Biochemist: The target is arsenate reductase from a Saprospirales bacterium: MNKIFYLSTCDTCKRILKEVQPNESIDLQDIKKLHITAAELDAIHEMVGGSYEDLMNKRARIYKLEGLKEKCLTEDNIKGWILKEYSMLKRPLAIIDGEVFTGNSKVTVADLKAKLSK

The starting nanobody, numbered sequentially like the target, is: QVQLQESGGGLVQAGGSLRLSCAASGNTFDIKNMGWYRQAPGKERELVASITSVGKPFYADSVKGRFTISRDNAKNTVYLQMNSLKPEDTAVYYCAASTEVGTGKGGLTLRRVAYWGQGTQVTVSS

In silico complex, binder last:
């Protein structure tokens, strides 16, 4: 899987995609048009070896509206929220040659850019 | 800010064992991956082992089968059990931690290391 999940209405996602310059072999998937599947999310979670919370966008409007910060969410609850609401997926989310790059930090963007330049 | 404190280094004969510990203190809430790098004289610092917050380990090929990394999240402590030690394992061992998840080298590439320990010397005599 050589894919980048992004959100077309997110200025940060668009800026990062312009910076890292993925070539045509990389599948760019707008999660507003086609969200991540359970199978894809599970595979990424296994690769990362962390919590599903590491893949959650805690800045999403729904996270605040549902008071999720104050709840003791199980891994299944967190997975369920991400699958139900595309805005809850942390993005951009890139899988390149079996490596996962998640979020918009300078370190992550630099690592993704370097990976794509090979 | 986070401080990493190593312990357990020392001198050991080839074939022997050592157990390194690294305790994290301070604002540890953001720590994700932890692990060990080592640096022998005249060589670049290299990853030895790393472990994710859920306990998924990664090992360099040179130590696979001989070293075991483990983690106690309640104590914010990572351990490296080093068995069947060889003179080429002689190095300063540095505890390392990241604040971001990733997959390369168990998520603990040099670029991702946010915090370093001061290092503990391991010397393996023949």
């Amino acid at each position: 899987m050589n894919k980048i999940f992004y959100l077309s209405t997110c200025d940060t996602c668009k800026r990062i995609l312009k910076e890292v310059q993925p070539n045509e072999s990389i599948d760019l998937q707008d999660i507003k048009k086609l969200h991540i599947t359970a199978a894809e999310l599970d595979a990424i979670h296994e690769m990362v070896g962390g919590s599903y919370e590491d893949l959650m966008n805690k800045r999403a409007r729904i996270y605040k509206l549902e008071g999720l910060k104050e709840k003791c969410l199980t891994e299944d609850n967190i997975k369920g929220w991400i699958l139900k609401e595309y805005s809850m997926l942390k993005r951009p989310l890139a899988i390149i040659d079996g490596e996962v790059f998640t979020g918009n930090s300078k370190v992550t963007v630099a690592d993704l850019k370097a990976k794509l330049s090979k | 800010q986070v401080q990493l404190q190593e312990s357990g280094g020392g001198l050991v004969q080839a074939g022997g064992s050592l157990r390194l510990s690294c305790a994290a203190s301070g604002n540890t809430f953001d720590i994700k991956n932890m692990g060990w790098y080592r640096q022998a004289p005249g060589k670049e610092r290299e990853l030895v082992a790393s472990i994710t917050s859920v306990g998924k380990p990664f090992y360099a090929d040179s130590v696979k089968g001989r070293f075991t990394i483990s983690r106690d999240n309640a104590k914010n402590t990572v351990y490296l059990q080093m068995n069947s030690l060889k003179p080429e394992d002689t190095a300063v061992y540095y505890c390392a931690a990241s604040t971001e998840v990733g997959t390369g080298k168990g998520g603990l590439t040099l670029r991702r290391v946010a915090y370093w320990g001061q290092g503990t010397q391991v010397t393996v005599s023949s």

Structural biologist: Every structure and binding outcome here is predicted, and none is measured.

Biochemist: True or false: the V101→W mutant binds less tightly than the starting nanobody.

Structural biologist: True, as predicted. The valine, in CDR3, rests against the target's V48 and D54. Tryptophan gives no reliable pose, perhaps because its rings are too bulky there.

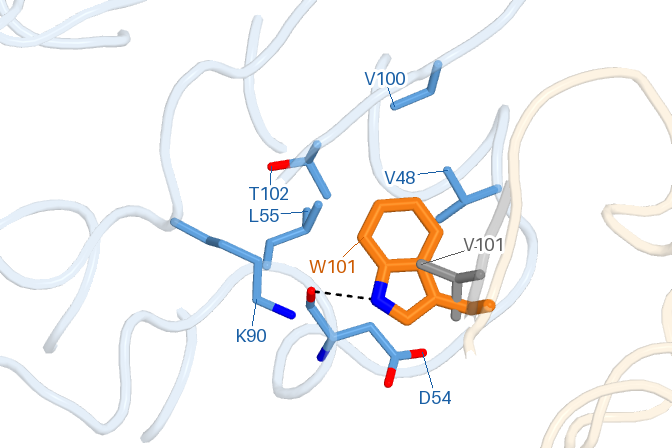
V101→W near target V48 and D54, with the old side chain gray, the new one orange and target residues blue. The close-ups each come from a single predicted structure, whose polar contacts are dashed; the discussion ignores those that don't recur across predictions.

Biochemist: Does binding get worse or better with V101→I?

Structural biologist: Most likely neither. Isoleucine keeps valine's contacts and also reaches the target's T102. A slightly larger branched side chain seems to fit without benefit, so valine stays.

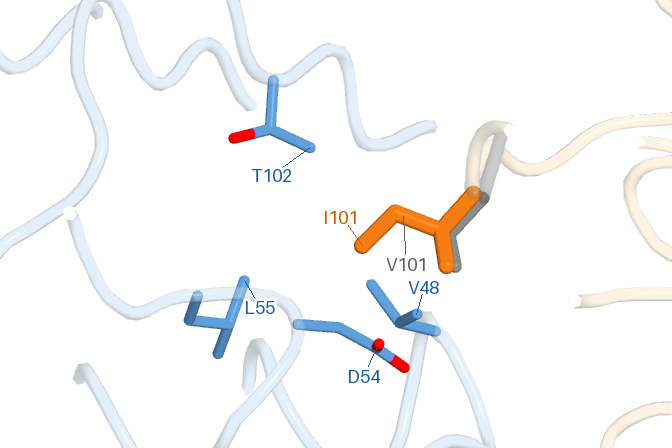
V101→I with target V48, D54 and T102.

Biochemist: What is the predicted effect of R111→K?

Structural biologist: None. This CDR3 arginine lies against the target's V107 and A110 and forms a salt bridge with its D111. Lysine pairs with target E99 instead, while CDR2 contacts rearrange. One charge pair may substitute for the other, and we keep arginine.

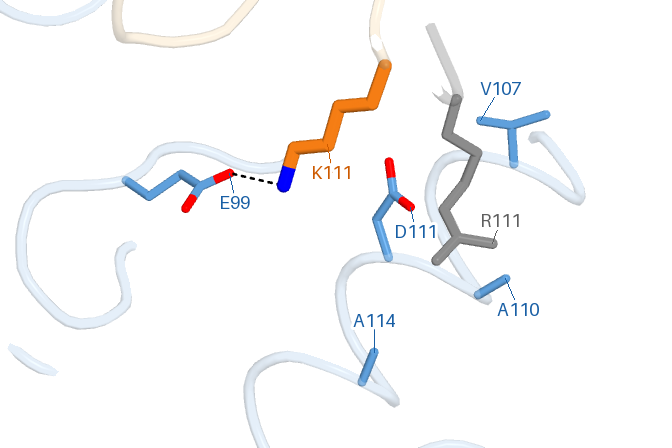
R111→K with target E99, V107, A110 and D111.

Biochemist: Does V54→Y make a better or a worse binder?

Structural biologist: A better one, by prediction. In CDR2, valine touches the target's loop residues G49 and G50. Tyrosine extends that contact to S51, hydrogen-bonds to E75 and makes a backbone-to-backbone bond with G49. Its reach and polar tip probably help. This mutant becomes the parent sequence.

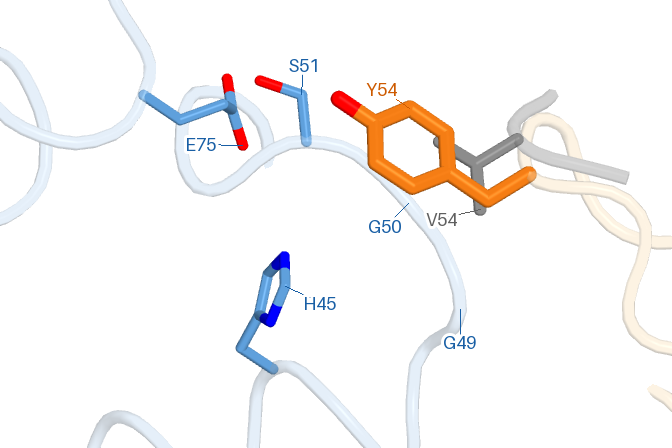
V54→Y with target G49, G50, S51 and E75.

Biochemist: True or false: Y54→R with G104→R binds less tightly than the parent sequence.

Structural biologist: False; it is predicted to bind more tightly. Binder R54 gives up the target's S51 and E75 but keeps the G49 bond, lies against H45 and hydrogen-bonds to the backbones of H45 and G50. In CDR3, glycine hardly reaches target E99, whereas R104 packs against it and forms a salt bridge. Either replacement could be responsible, and both enter the parent sequence.

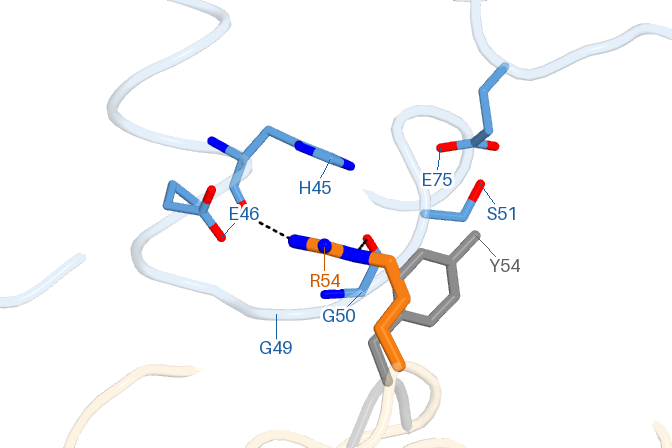
Y54→R with target H45, E46, G49 and G50.

Biochemist: Is binding worse or better with T103→V?

Structural biologist: Worse, most likely. This CDR3 threonine touches the target's M47, V48 and V100 and hydrogen-bonds to the V100 backbone. Valine is similar in shape and still packs, against M47, E99 and V100, but lacks the hydroxyl. The lost hydrogen bond is the likely cost.

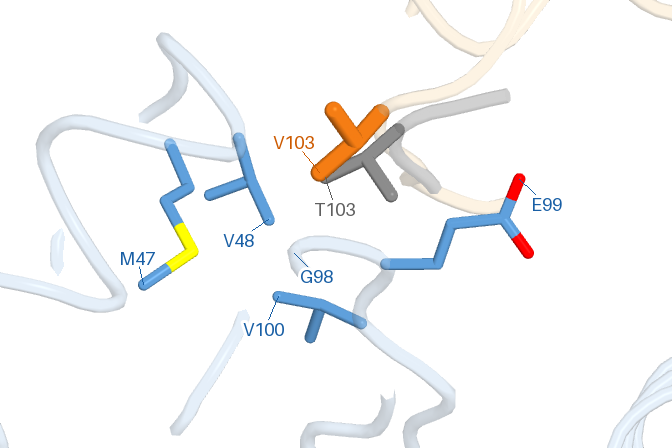
T103→V with target M47, V48, E99 and V100.

Biochemist: Sum up the predicted effect of K32→F with V101→P.

Structural biologist: A steep decline. In the parent sequence, K32 of CDR1 forms a salt bridge with the target's D54, which binder V101 also touches. The mutant has no dependable pose. Phenylalanine removes the charge and proline may distort CDR3, but their effects cannot be separated.

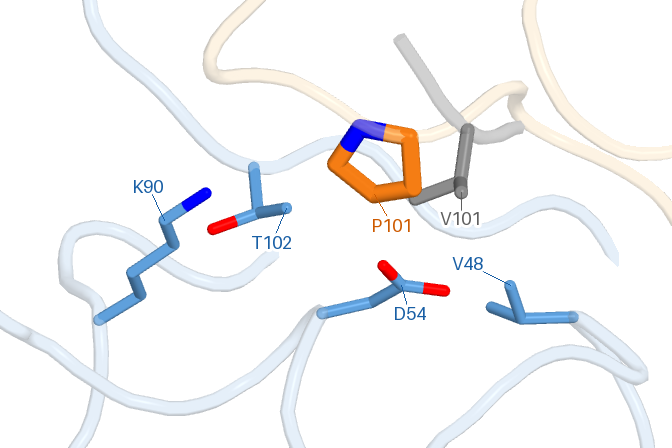
V101→P with target V48, D54 and T102.

Biochemist: Is the T52→L mutant a better or a worse binder?

Structural biologist: Far worse, in the prediction. The CDR2 threonine sits against the target's G49 and hydrogen-bonds to its backbone. Leucine touches G50 instead. Binder K32 loses its salt bridge and comes near the target's like-charged K58, while binder R54 loses backbone bonds to H45 and G49. The small polar threonine seems to hold its neighbors in place.

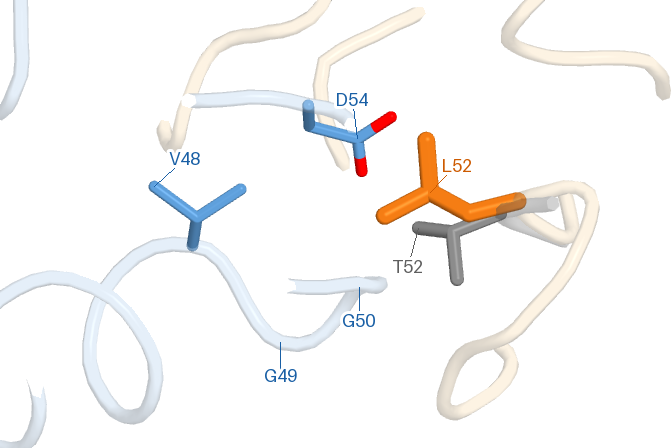
T52→L with target G49, G50 and D54, the old binder overlaid on the new pose.

Biochemist: True or false: T103→N weakens binding.

Structural biologist: False; tighter binding is predicted. Asparagine leaves the target's M47 and V48, but packs against E99 and V100 and hydrogen-bonds to the backbones of both G98 and V100. Binder R112 also settles against target T108. Given valine's result, bonding to exposed backbone seems more valuable here than hydrophobic contact. N103 joins the parent sequence.

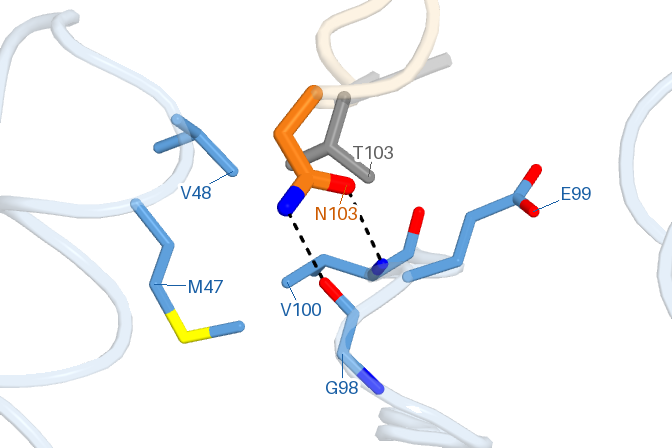
T103→N with target G98, E99 and V100.

Biochemist: Does binding get worse or better with E100→R?

Structural biologist: Much worse, most likely. The CDR3 glutamate hydrogen-bonds to the target's S105 and T108. Arginine keeps only S105, and binder R112 loses its packing against target V107 and T108. A long, positive side chain may disturb this arginine-rich loop.

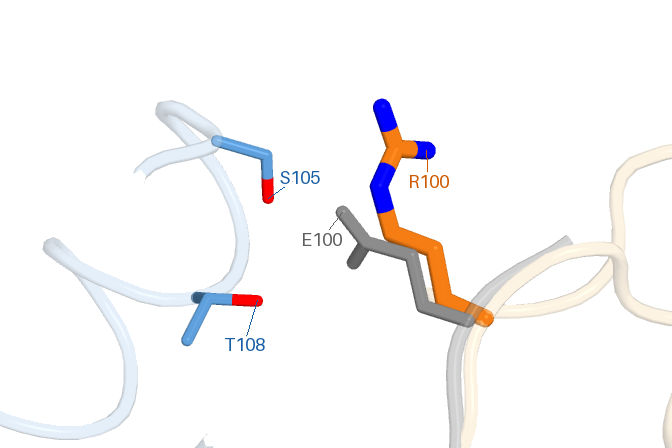
E100→R with target S105 and T108.

Biochemist: Briefly, what is the predicted consequence of T52→I?

Structural biologist: A large decline. Isoleucine branches like threonine but cannot make its hydrogen bond to target G49, and touches G50 instead. The pose shifts, and binder K32 again leaves target D54 and nears K58. As with leucine, the missing hydroxyl, the added bulk or both could explain it.

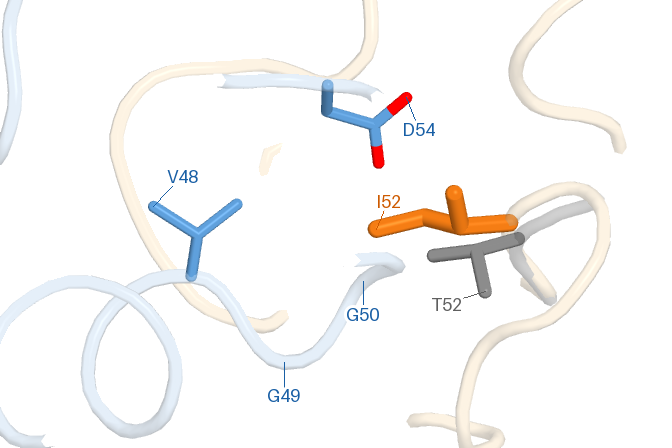
T52→I with target G49, G50 and D54, the old binder overlaid on the new pose.

Biochemist: Do R54→T and E100→Q together make a better or a worse binder?

Structural biologist: A far worse one is predicted. In the parent sequence, R54 also forms a salt bridge with target E46. Threonine stays on the target's G49 and G50 but loses H45 and E46. Glutamine keeps the bonds to target S105 and T108, although binder R112 loses hold of T108. Either the shorter reach or the altered charges could matter, and neither replacement is tested alone.

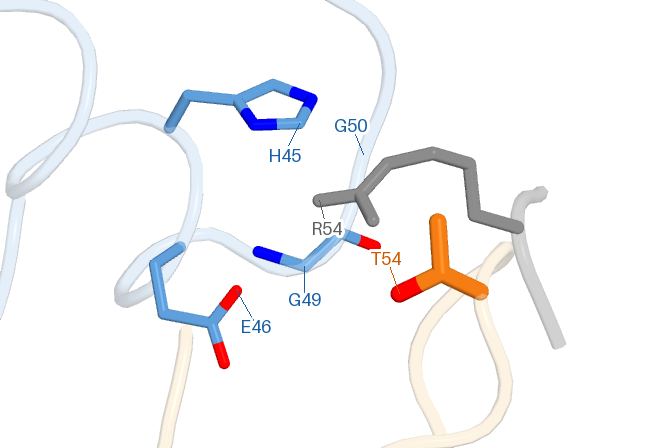
R54→T with target H45, E46, G49 and G50.

Biochemist: True or false: S53→R with N103→Y binds less tightly than the parent sequence.

Structural biologist: True, and by a wide predicted margin. The CDR2 serine only grazes the target's loop from G49 to S51, while the asparagine bonds to its G98 and V100. No trustworthy pose emerges with the two larger side chains. Crowding is plausible, but I cannot assign it to either site.

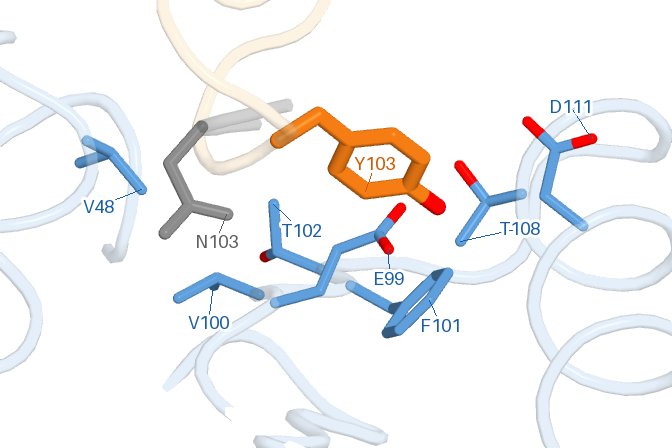
N103→Y with target E99, V100 and F101, the mutant overlaid on the parent sequence's pose.

Biochemist: Is binding worse or better with K32→Y?

Structural biologist: Much worse, most likely. Lysine packs against the target's D54 and pairs with its charge. Tyrosine finds no lasting contact, and the nanobody adopts a different pose. That suggests the salt bridge helps set the binding orientation.

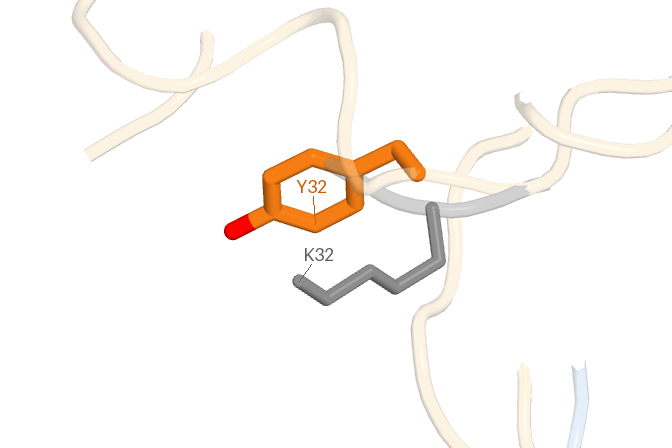
K32→Y, with the old binder overlaid on the new pose and no target residue near enough to draw.

Biochemist: What is predicted for S53→D?

Structural biologist: A sharp decline. Where serine makes little contact, aspartate places a negative charge near the target's D54. Binder K32 stops packing against that residue, and binder R54 loses its hydrogen bonds to target H45. Charge repulsion probably unsettles the patch.

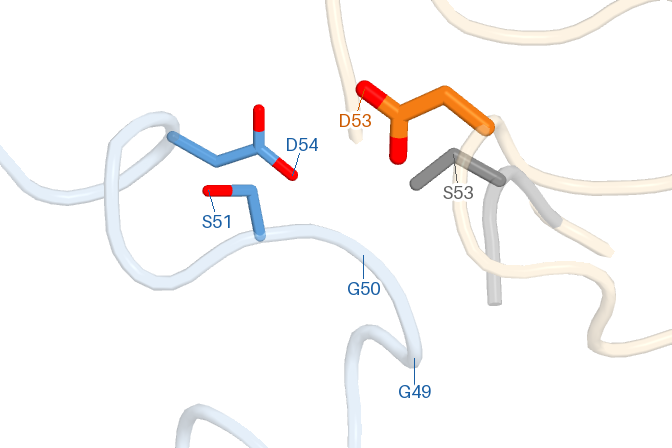
S53→D with target G49, G50, S51 and D54.

Biochemist: Does K32→Y with N103→L make a better or a worse binder?

Structural biologist: Far worse, by prediction, with no convincing pose. The replacements remove the lysine that pairs with target D54 and the amide that bonds to target G98 and V100. K32→Y is already very costly alone, so leucine's share is unknown.

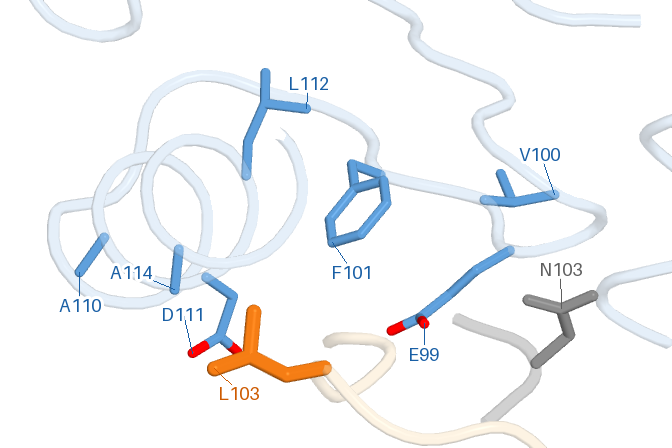
N103→L with target E99, V100 and F101, the mutant overlaid on the parent sequence's pose.

Biochemist: Which design is best overall?

Structural biologist: The one carrying V54→R, T103→N and G104→R, with a confidently modelled interface and far better predicted binding than the start: QVQLQESGGGLVQAGGSLRLSCAASGNTFDIKNMGWYRQAPGKERELVASITSRGKPFYADSVKGRFTISRDNAKNTVYLQMNSLKPEDTAVYYCAASTEVGNRKGGLTLRRVAYWGQGTQVTVSS

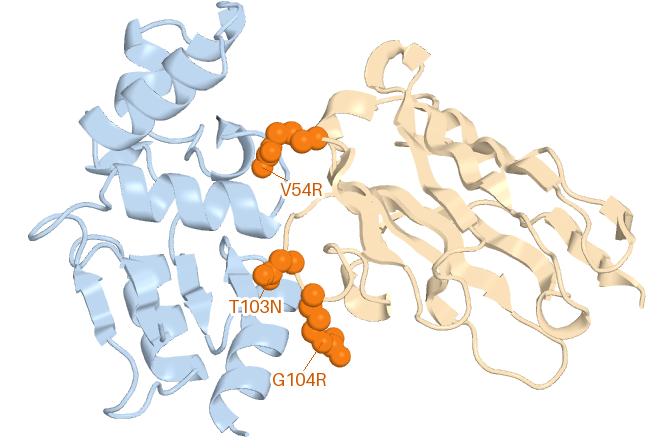
The final complex, with the target pale blue, the binder pale orange and side chains that differ from the start as orange spheres.

Biochemist: What does this target want from a binder?

Structural biologist: The predictions favor polar side chains that bond to its exposed backbone, and positive charges facing its acidic residues. In CDR1 and CDR2, that means lysine at 32 for target D54, threonine at 52 for target G49, and a long side chain with a polar tip at 54, where arginine reaches target H45 and E46. Binder K56 adds a bond to the E46 backbone.

In CDR3, they favor glutamate at 100 for target S105 and T108, valine or isoleucine at 101, and asparagine at 103 for the backbone of target G98 and V100. Binder R104 rests on target E99, though its own contribution is unresolved. Binder R111 and R112 pair with target D111, and lysine does about as well at 111.

On the binder, the predictions argue against an aromatic at 32, larger hydrophobic side chains at 52, aspartate at 53, arginine at 100, tryptophan at 101 and losing the hydrogen-bonding group at 103.